User: Here is the target, a TnpV protein from Eubacteriales: MAQNLTYTRCGDYLIPDIQLNHTSDKPLGKYGRMRRAFLVENNPILLDDMILTGTLFPHLWEIDETARRRVKQIMTELLEKNPAPDKVIQQLAWMQHMSSLKSQAEEIVNAELIFG

And here is the starting nanobody: QVQLQESGGGLVAAGGSLRLSCAASGNLILYPGLGWYRQAPGKERELVASINWEGRTNYADSVKGRFTISRDNAKNTVYLAMASLKPEDTAVYYCAAARRLVFGGGYYRESDYDYWGQGTQVTVSS

A model of the two together, with the target as the first chain:
Amino acid sequence: MAQNLTYTRCGDYLIPDIQLNHTSDKPLGKYGRMRRAFLVENNPILLDDMILTGTLFPHLWEIDETARRRVKQIMTELLEKNPAPDKVIQQLAWMQHMSSLKSQAEEIVNAELIFG
Amino acid sequence: QVQLQESGGGLVAAGGSLRLSCAASGNLILYPGLGWYRQAPGKERELVASINWEGRTNYADSVKGRFTISRDNAKNTVYLAMASLKPEDTAVYYCAAARRLVFGGGYYRESDYDYWGQGTQVTVSS
């Protein structure tokens, strides 16, 4: 069965988007992609080591999964401290409030996981 | 950045209990790793207990079953409940906070903590 390979550019390198068989059905989300971009820009020696040892995608996948859980947990706590307006009565204000808190949560997670 | 202030220390008889509190000046949601360390005179500072953002705890063997760490992010406070205290628990107890997550099932090391309190003395008399 032929596989269609995709590639991501990392500096002057093309990195195949290959997944190991026992982890291949979990696609890389936005936090994993952000981490990869950060490593390309800021720590290419570590990136190269992870590629050579076959640990890059497990690392990116772990970052992606952990970030999603952490954002959810931070959102829960931010909403407790900053309750949203009524979704039915003030729908636009509700959407702006949720978007603002989501941006704050993602900023926290970026500092904790992505840019480390 | 955060300032950490411990309280609740003091003199207690062996077998007694104390509850230490650590008040944070900032939002503890920003500090996924929290811990309590202690230092007896002439000894190196050692881990007592740690807790991560998901509530996973780690304890020194010498305190397991007697001490309990907890965090209350809403009150920006970390607690250490100490029971069945022994003279060897006598030390200055420090609260610590870390800005980074530890991946997977790992635990925080002392070097992972970015902020430390001033400490509170616990003295257990025989």
């Amino acid at each position: 069965m032929a596989q269609n390979l995709t590639y991501t550019r990392c500096g002057d390198y093309l990195i195949p988007d290959i997944q190991l068989n026992h982890t291949s059905d979990k696609p890389l989300g936005k936090y994993g992609r952000m981490r990869r971009a950060f490593l390309v820009e800021n720590n290419p020696i570590l990136l190269d080591d992870m590629i050579l040892t076959g640990t890059l995608f497990p690392h990116l996948w772990e970052i992606d999964e952990t970030a999603r859980r952490r954002v959810k947990q931070i959102m829960t706590e931010l909403l407790e401290k900053n309750p949203a307006p009524d979704k039915v009565i003030q729908q636009l204000a509700w959407m702006q409030h949720m978007s603002s808190l989501k941006s704050q949560a993602e900023e926290i997670v970026n500092a904790e996981l992505i840019f480390g | 950045q955060v300032q950490l202030q411990e309280s609740g220390g003091g003199l207690v008889a062996a077998g007694g209990s104390l509850r230490l509190s650590c008040a944070a000046s900032g939002n503890l949601i920003l500090y996924p790793g929290l811990g309590w360390y202690r230092q007896a005179p002439g000894k190196e500072r050692e881990l007592v207990a740690s807790i991560n953002w998901e509530g996973r705890t780690n304890y020194a063997d010498s305190v397991k079953g007697r001490f309990t760490i907890s965090r209350d992010n809403a009150k920006n406070t970390v607690y250490l409940a100490m029971a069945s205290l022994k003279p060897e628990d006598t030390a200055v107890y420090y609260c610590a906070a870390a800005r980074r997550l530890v991946f997977g099932g790992g635990y925080y090391r002392e070097s992972d903590y970015d902020y430390w309190g001033q400490g509170t003395q616990v003295t257990v008399s025989s």

How does it sit?

Expert: It lies against a mostly helical surface. With each chain numbered sequentially, CDR1's Ile29, Leu30 and Pro32 meet target Ile74, Ile108 and Glu112, respectively. CDR2's Trp53 and Glu54 engage target Arg69, while CDR3 reaches target Glu62, Ile63 and Leu113. Framework Asn73 hydrogen-bonds to target Glu77. All structures and binding effects here are computed, not measured.

User: Would W53D help or hurt the interaction?

Expert: Hurt, badly, in the prediction. The binder's Trp53 rests against target Arg69, Arg70 and Gln73, and with aspartate no reliable pose emerges. A negative charge might seem suited to arginines, but they apparently favor a broad ring.

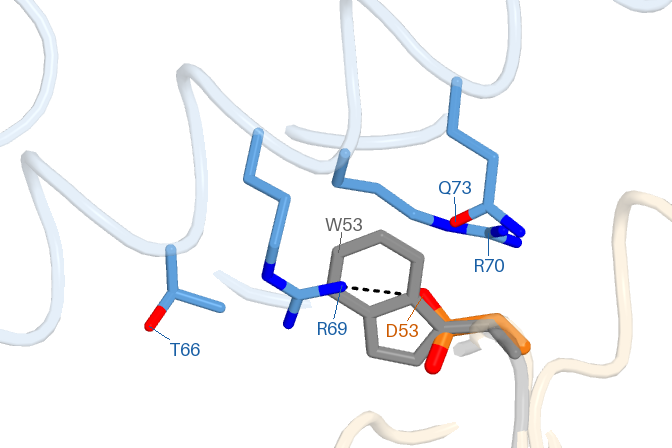
W53D near target Arg69, Arg70 and Gln73, with the old side chain gray, the new one orange and target residues blue. Here and below, any dashes link polar atoms that lie close in one sampled model; the text follows the consensus of the predictions, so the two can differ.

User: What's the binding verdict on F103G?

Expert: Indifferent: no real predicted change. CDR3's Phe103 covers target Ile63 and Leu113, whereas glycine only grazes the surface. New contacts from binder Arg100 and Leu101 may compensate. The starting design stays.

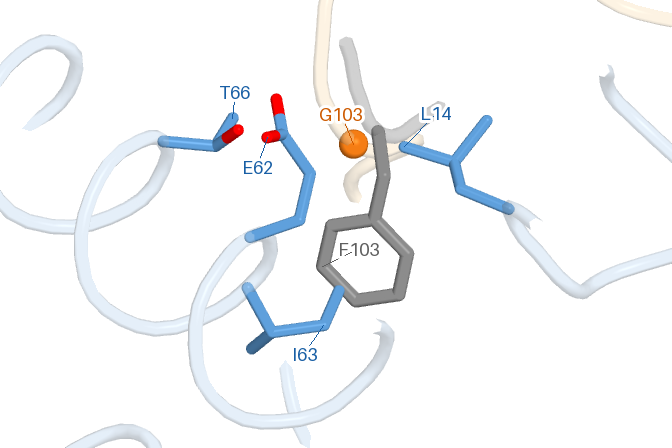
F103G near target Glu62, Ile63 and Thr66, with the old binder overlaid on the new pose.

User: Does I29F reduce the binder's affinity?

Expert: No, it raises the predicted affinity. Phenylalanine keeps isoleucine's backbone hydrogen bond to target Arg70 and its contacts with Ile74 and Glu77, then adds Leu78 and Lys81. The larger ring probably fills this patch better. Binder Asn27 also reaches target Lys81. This becomes the working design.

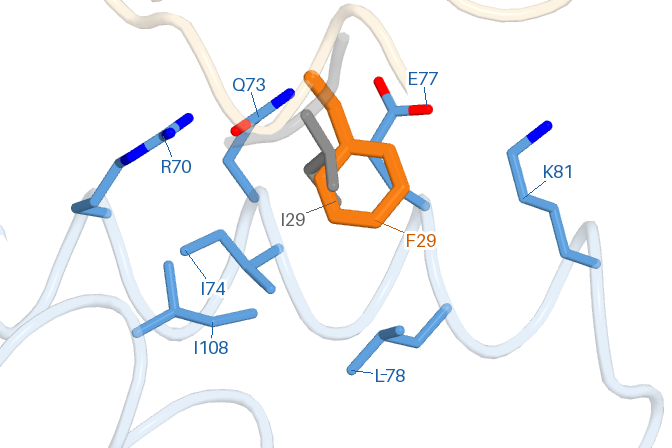
I29F beside target Ile74, Glu77, Leu78 and Lys81.

User: Would you expect Y31P to loosen the hold?

Expert: Yes, it loosens in the model. CDR1's Tyr31 only brushes target Arg70, and proline makes no lasting contact. Proline may reshape the loop: despite new contacts elsewhere, binder Phe29 loses its bond to target Arg70, and Leu30 leaves target Ile108. Tyr31 stays.

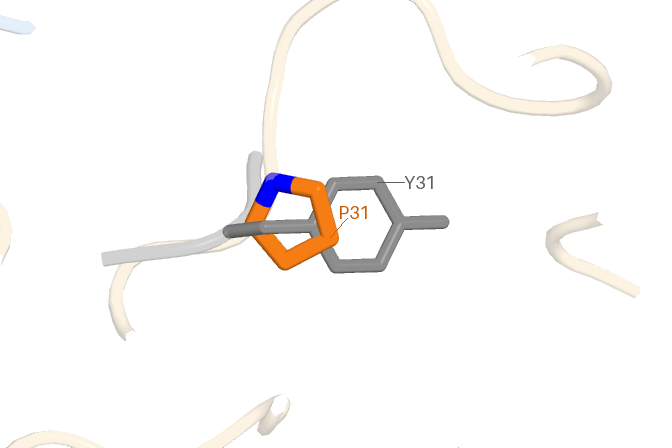
Y31P, with no target residue close enough to be drawn.

User: How does R100Y+F103D change binding?

Expert: It sharply erodes predicted binding, leaving no dependable pose. Binder Arg100 hydrogen-bonds to the backbone of target Phe115, and Phe103 covers target Ile63 and Leu113. Aspartate may suit that greasy patch poorly, but either change could be responsible. Neither is kept.

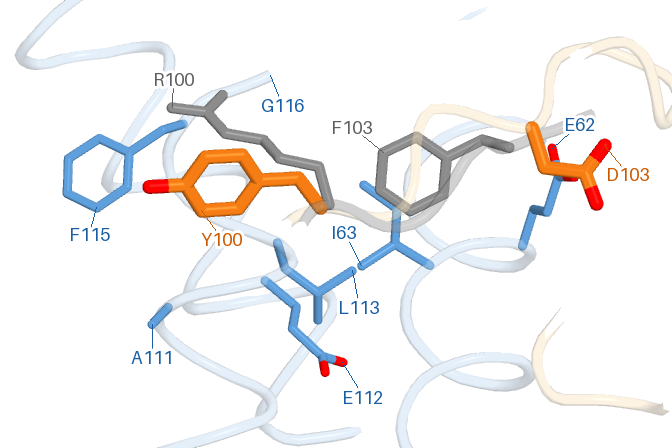
R100Y+F103D, overlaid on the earlier pose, near target Ile63, Leu113 and Phe115.

User: Would L101R help or hurt?

Expert: It is predicted to hurt greatly, with no trustworthy pose. CDR3's Leu101 nestles among target Arg70, Glu112 and Leu113. Arginine would probably crowd that space and put positive charge beside Arg70, so leucine stays.

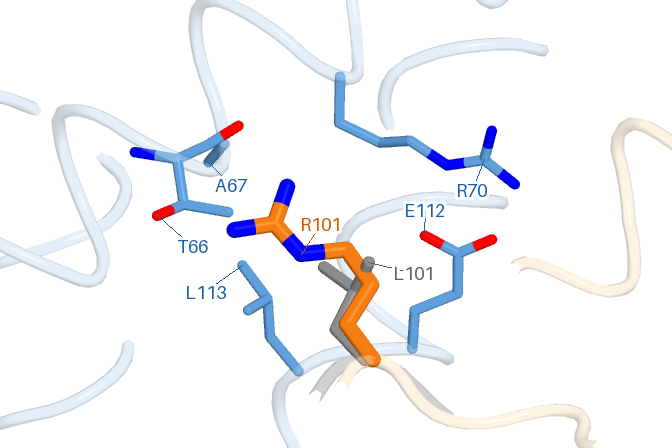
L101R, overlaid on the earlier pose, near target Arg70, Glu112 and Leu113.

User: What's the verdict on N27Y?

Expert: Indifferent: computed binding is about the same. CDR1's Asn27 touches target Lys81, while tyrosine instead hydrogen-bonds to target Glu112. Neighboring loop residues swap contacts, and the gains and losses seem to cancel. The working design keeps Asn27.

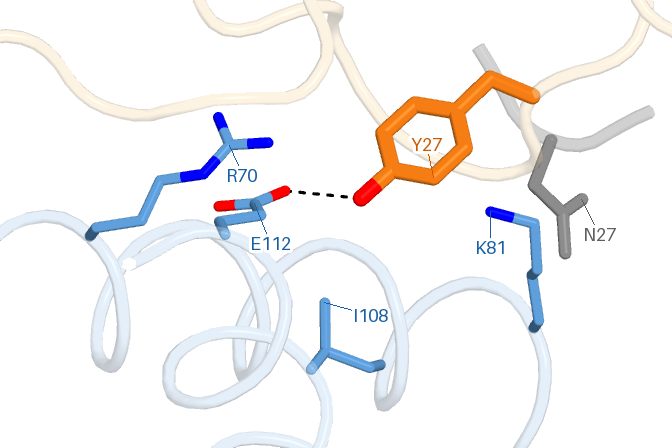
N27Y with target Arg70, Lys81, Ile108 and Glu112.

User: Does E54W reduce affinity?

Expert: Yes, predicted affinity falls steeply, and no convincing pose remains. The binder's Glu54 forms a salt bridge with target Arg69. Tryptophan cannot replace that charge pairing, and its bulk may interfere too. Glu54 stays.

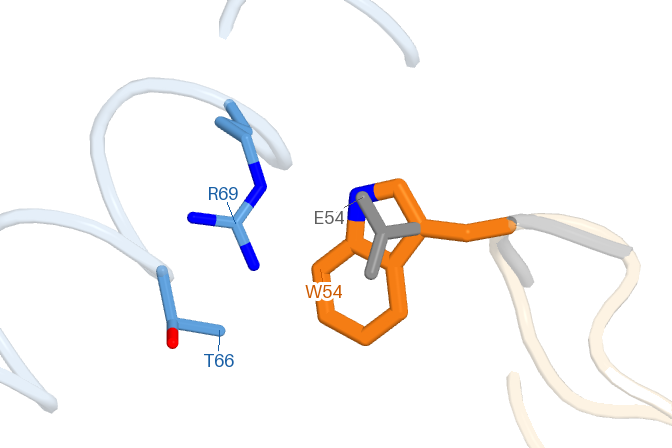
E54W, overlaid on the earlier pose, near target Thr66 and Arg69.

User: Would you expect F29K to loosen the hold?

Expert: Yes, drastically: the model cannot place the binder reliably. Lysine could in principle pair with target Glu77, but it probably replaces the binder's ring poorly against hydrophobic Ile74 and Leu78, and target Lys81 may repel it. Phe29 stays.

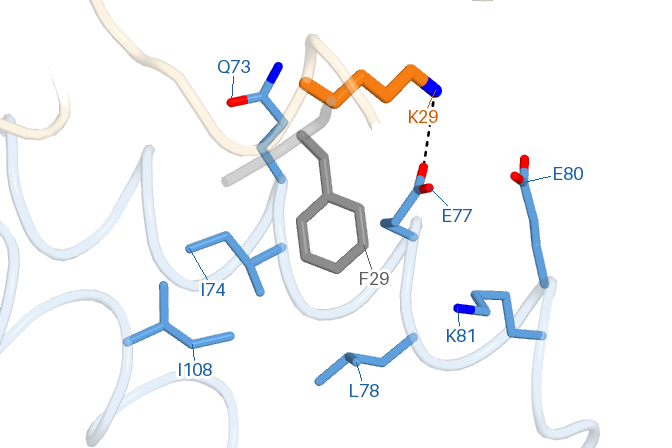
F29K near target Ile74, Glu77, Leu78 and Lys81.

User: How does P32H change binding?

Expert: It severely erodes modelled binding, and the pose becomes uncertain. CDR1's Pro32 lies against target Glu112. Histidine is larger and frees the backbone, so it may spoil both the fit and the loop's shape. Proline stays.

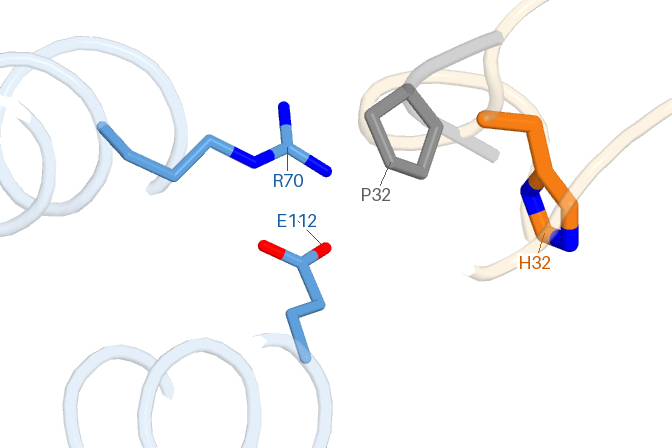
P32H, overlaid on the earlier pose, near target Arg70 and Glu112.

User: Would F103H help or hurt?

Expert: Help, according to the prediction. Histidine keeps phenylalanine's contacts with target Ile63 and Leu113 and adds a hydrogen bond to target Glu62. A polar ring seems suited to this border between greasy and charged surface. Binder Trp53 also gains a backbone bond to target Gln73. His103 joins the working design.

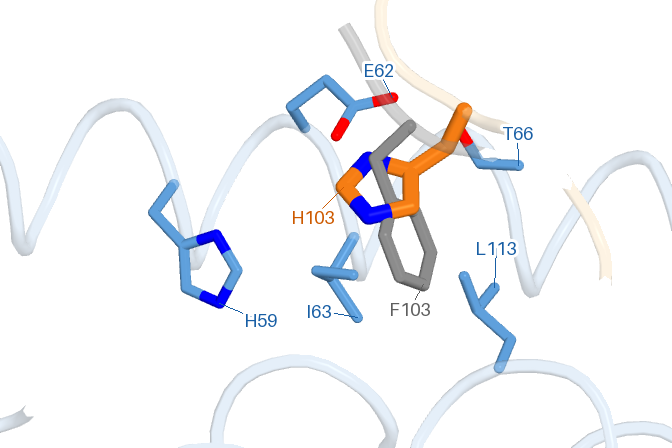
F103H among target Glu62, Ile63 and Leu113.

User: What's the verdict on F29Y+G104A?

Expert: Strongly unfavorable: predicted binding is much weaker, without a credible pose. In the working design, Phe29 touches target Glu77 and Lys81, and Gly104's backbone bonds to target Glu62. The added hydroxyl or methyl could disturb either site, but this design cannot separate them. Both are dropped.

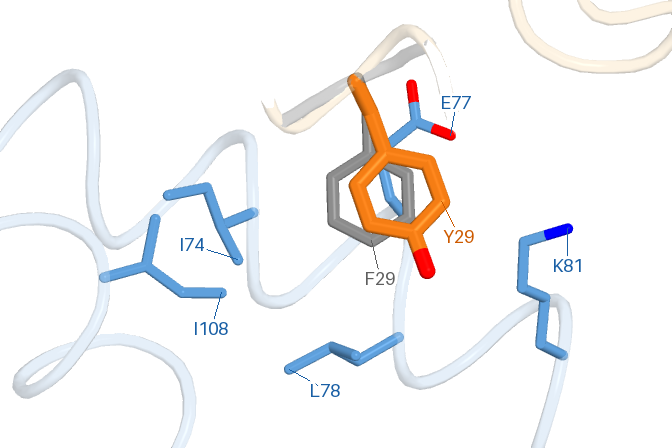
The F29Y change, overlaid on the earlier pose, near target Ile74, Glu77 and Lys81.

User: Does F29Y alone reduce affinity?

Expert: Yes, it greatly reduces predicted affinity. Tyrosine keeps the backbone bond to target Arg70 and still touches Glu77 and Lys81, so the contacts don't explain the loss. Since this change is so damaging alone, the effect of G104A remains unknown. Phe29 stays.

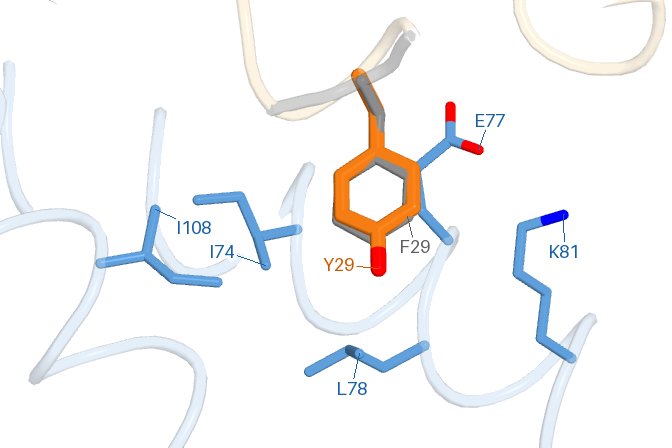
F29Y beside target Ile74, Glu77, Leu78 and Lys81.

User: Would you expect L101I+V102P to loosen the hold?

Expert: No, the modelled hold tightens. Binder Ile101 trades leucine's contact with target Thr66 for Leu113, keeping Arg70 and the backbone bond to Glu112. Neither valine nor proline at binder position 102 touches the target steadily, though proline may stiffen CDR3. Binder His103 shifts from target Glu62 toward His59 and bonds to Leu113's backbone. Neither change can be credited alone, and both enter the working design.

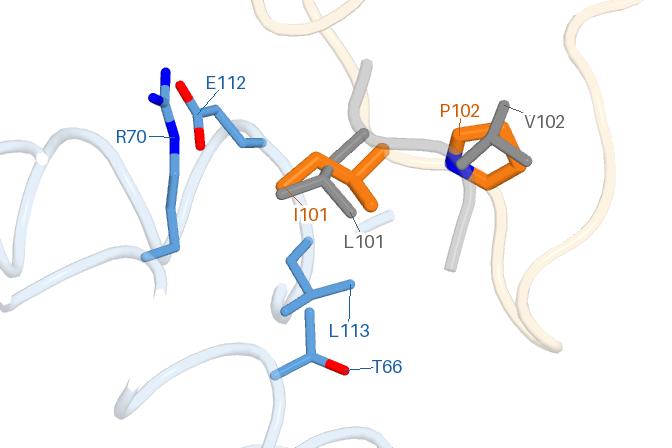
L101I+V102P near target Thr66, Arg70, Glu112 and Leu113.

User: How does F29G+P32H change binding?

Expert: It erodes predicted binding heavily, with no reliable pose. Glycine removes the binder's ring from target Ile74, Glu77, Leu78 and Lys81, while histidine replaces the proline against Glu112. P32H is already very damaging alone, so glycine's share is unclear. Neither is kept.

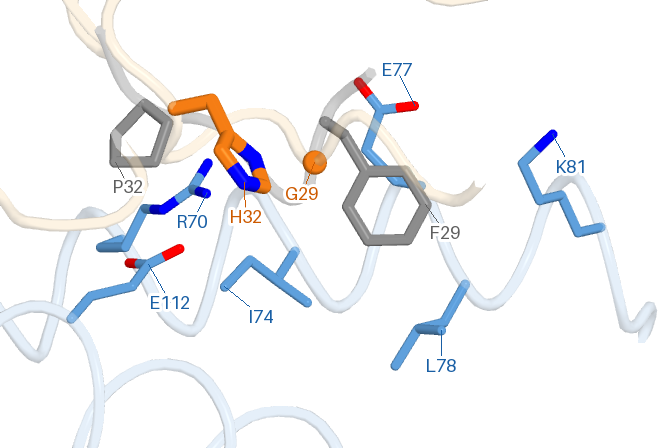
F29G+P32H, overlaid on the earlier pose, near target Ile74, Leu78 and Glu112.

User: Which design comes out best?

Expert: The one carrying I29F+L101I+V102P+F103H, predicted to bind far better than the start and with a confidently modelled interface: QVQLQESGGGLVAAGGSLRLSCAASGNLFLYPGLGWYRQAPGKERELVASINWEGRTNYADSVKGRFTISRDNAKNTVYLAMASLKPEDTAVYYCAAARRIPHGGGYYRESDYDYWGQGTQVTVSS

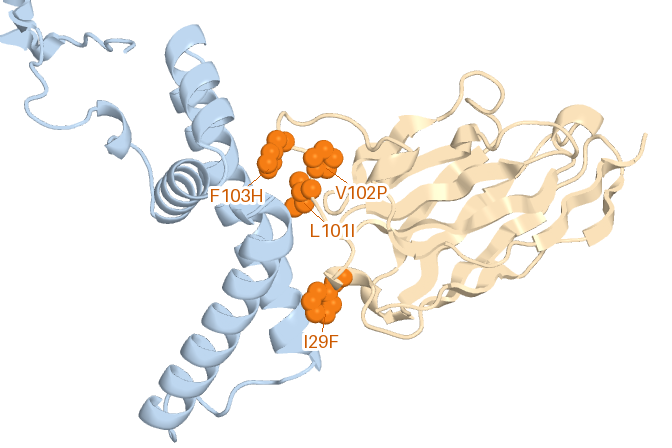
The final complex, with the target pale blue, the binder pale orange and side chains differing from the start as orange spheres.

User: What does this target want from a binder?

Expert: In CDR1, the predictions favor phenylalanine at 29, against target Ile74 and Leu78, and proline at 32, against Glu112. In CDR2, they favor tryptophan at 53 and glutamate at 54, both meeting target Arg69. In CDR3, they favor a branched hydrophobic residue at 101 near target Leu113, best as isoleucine paired with Pro102, and histidine at 103 beside target Ile63.

They disfavor lysine or tyrosine at binder position 29, proline at 31, histidine at 32, aspartate at 53, tryptophan at 54 and arginine at 101. An opposite charge nearby appears to be a poor substitute for close packing.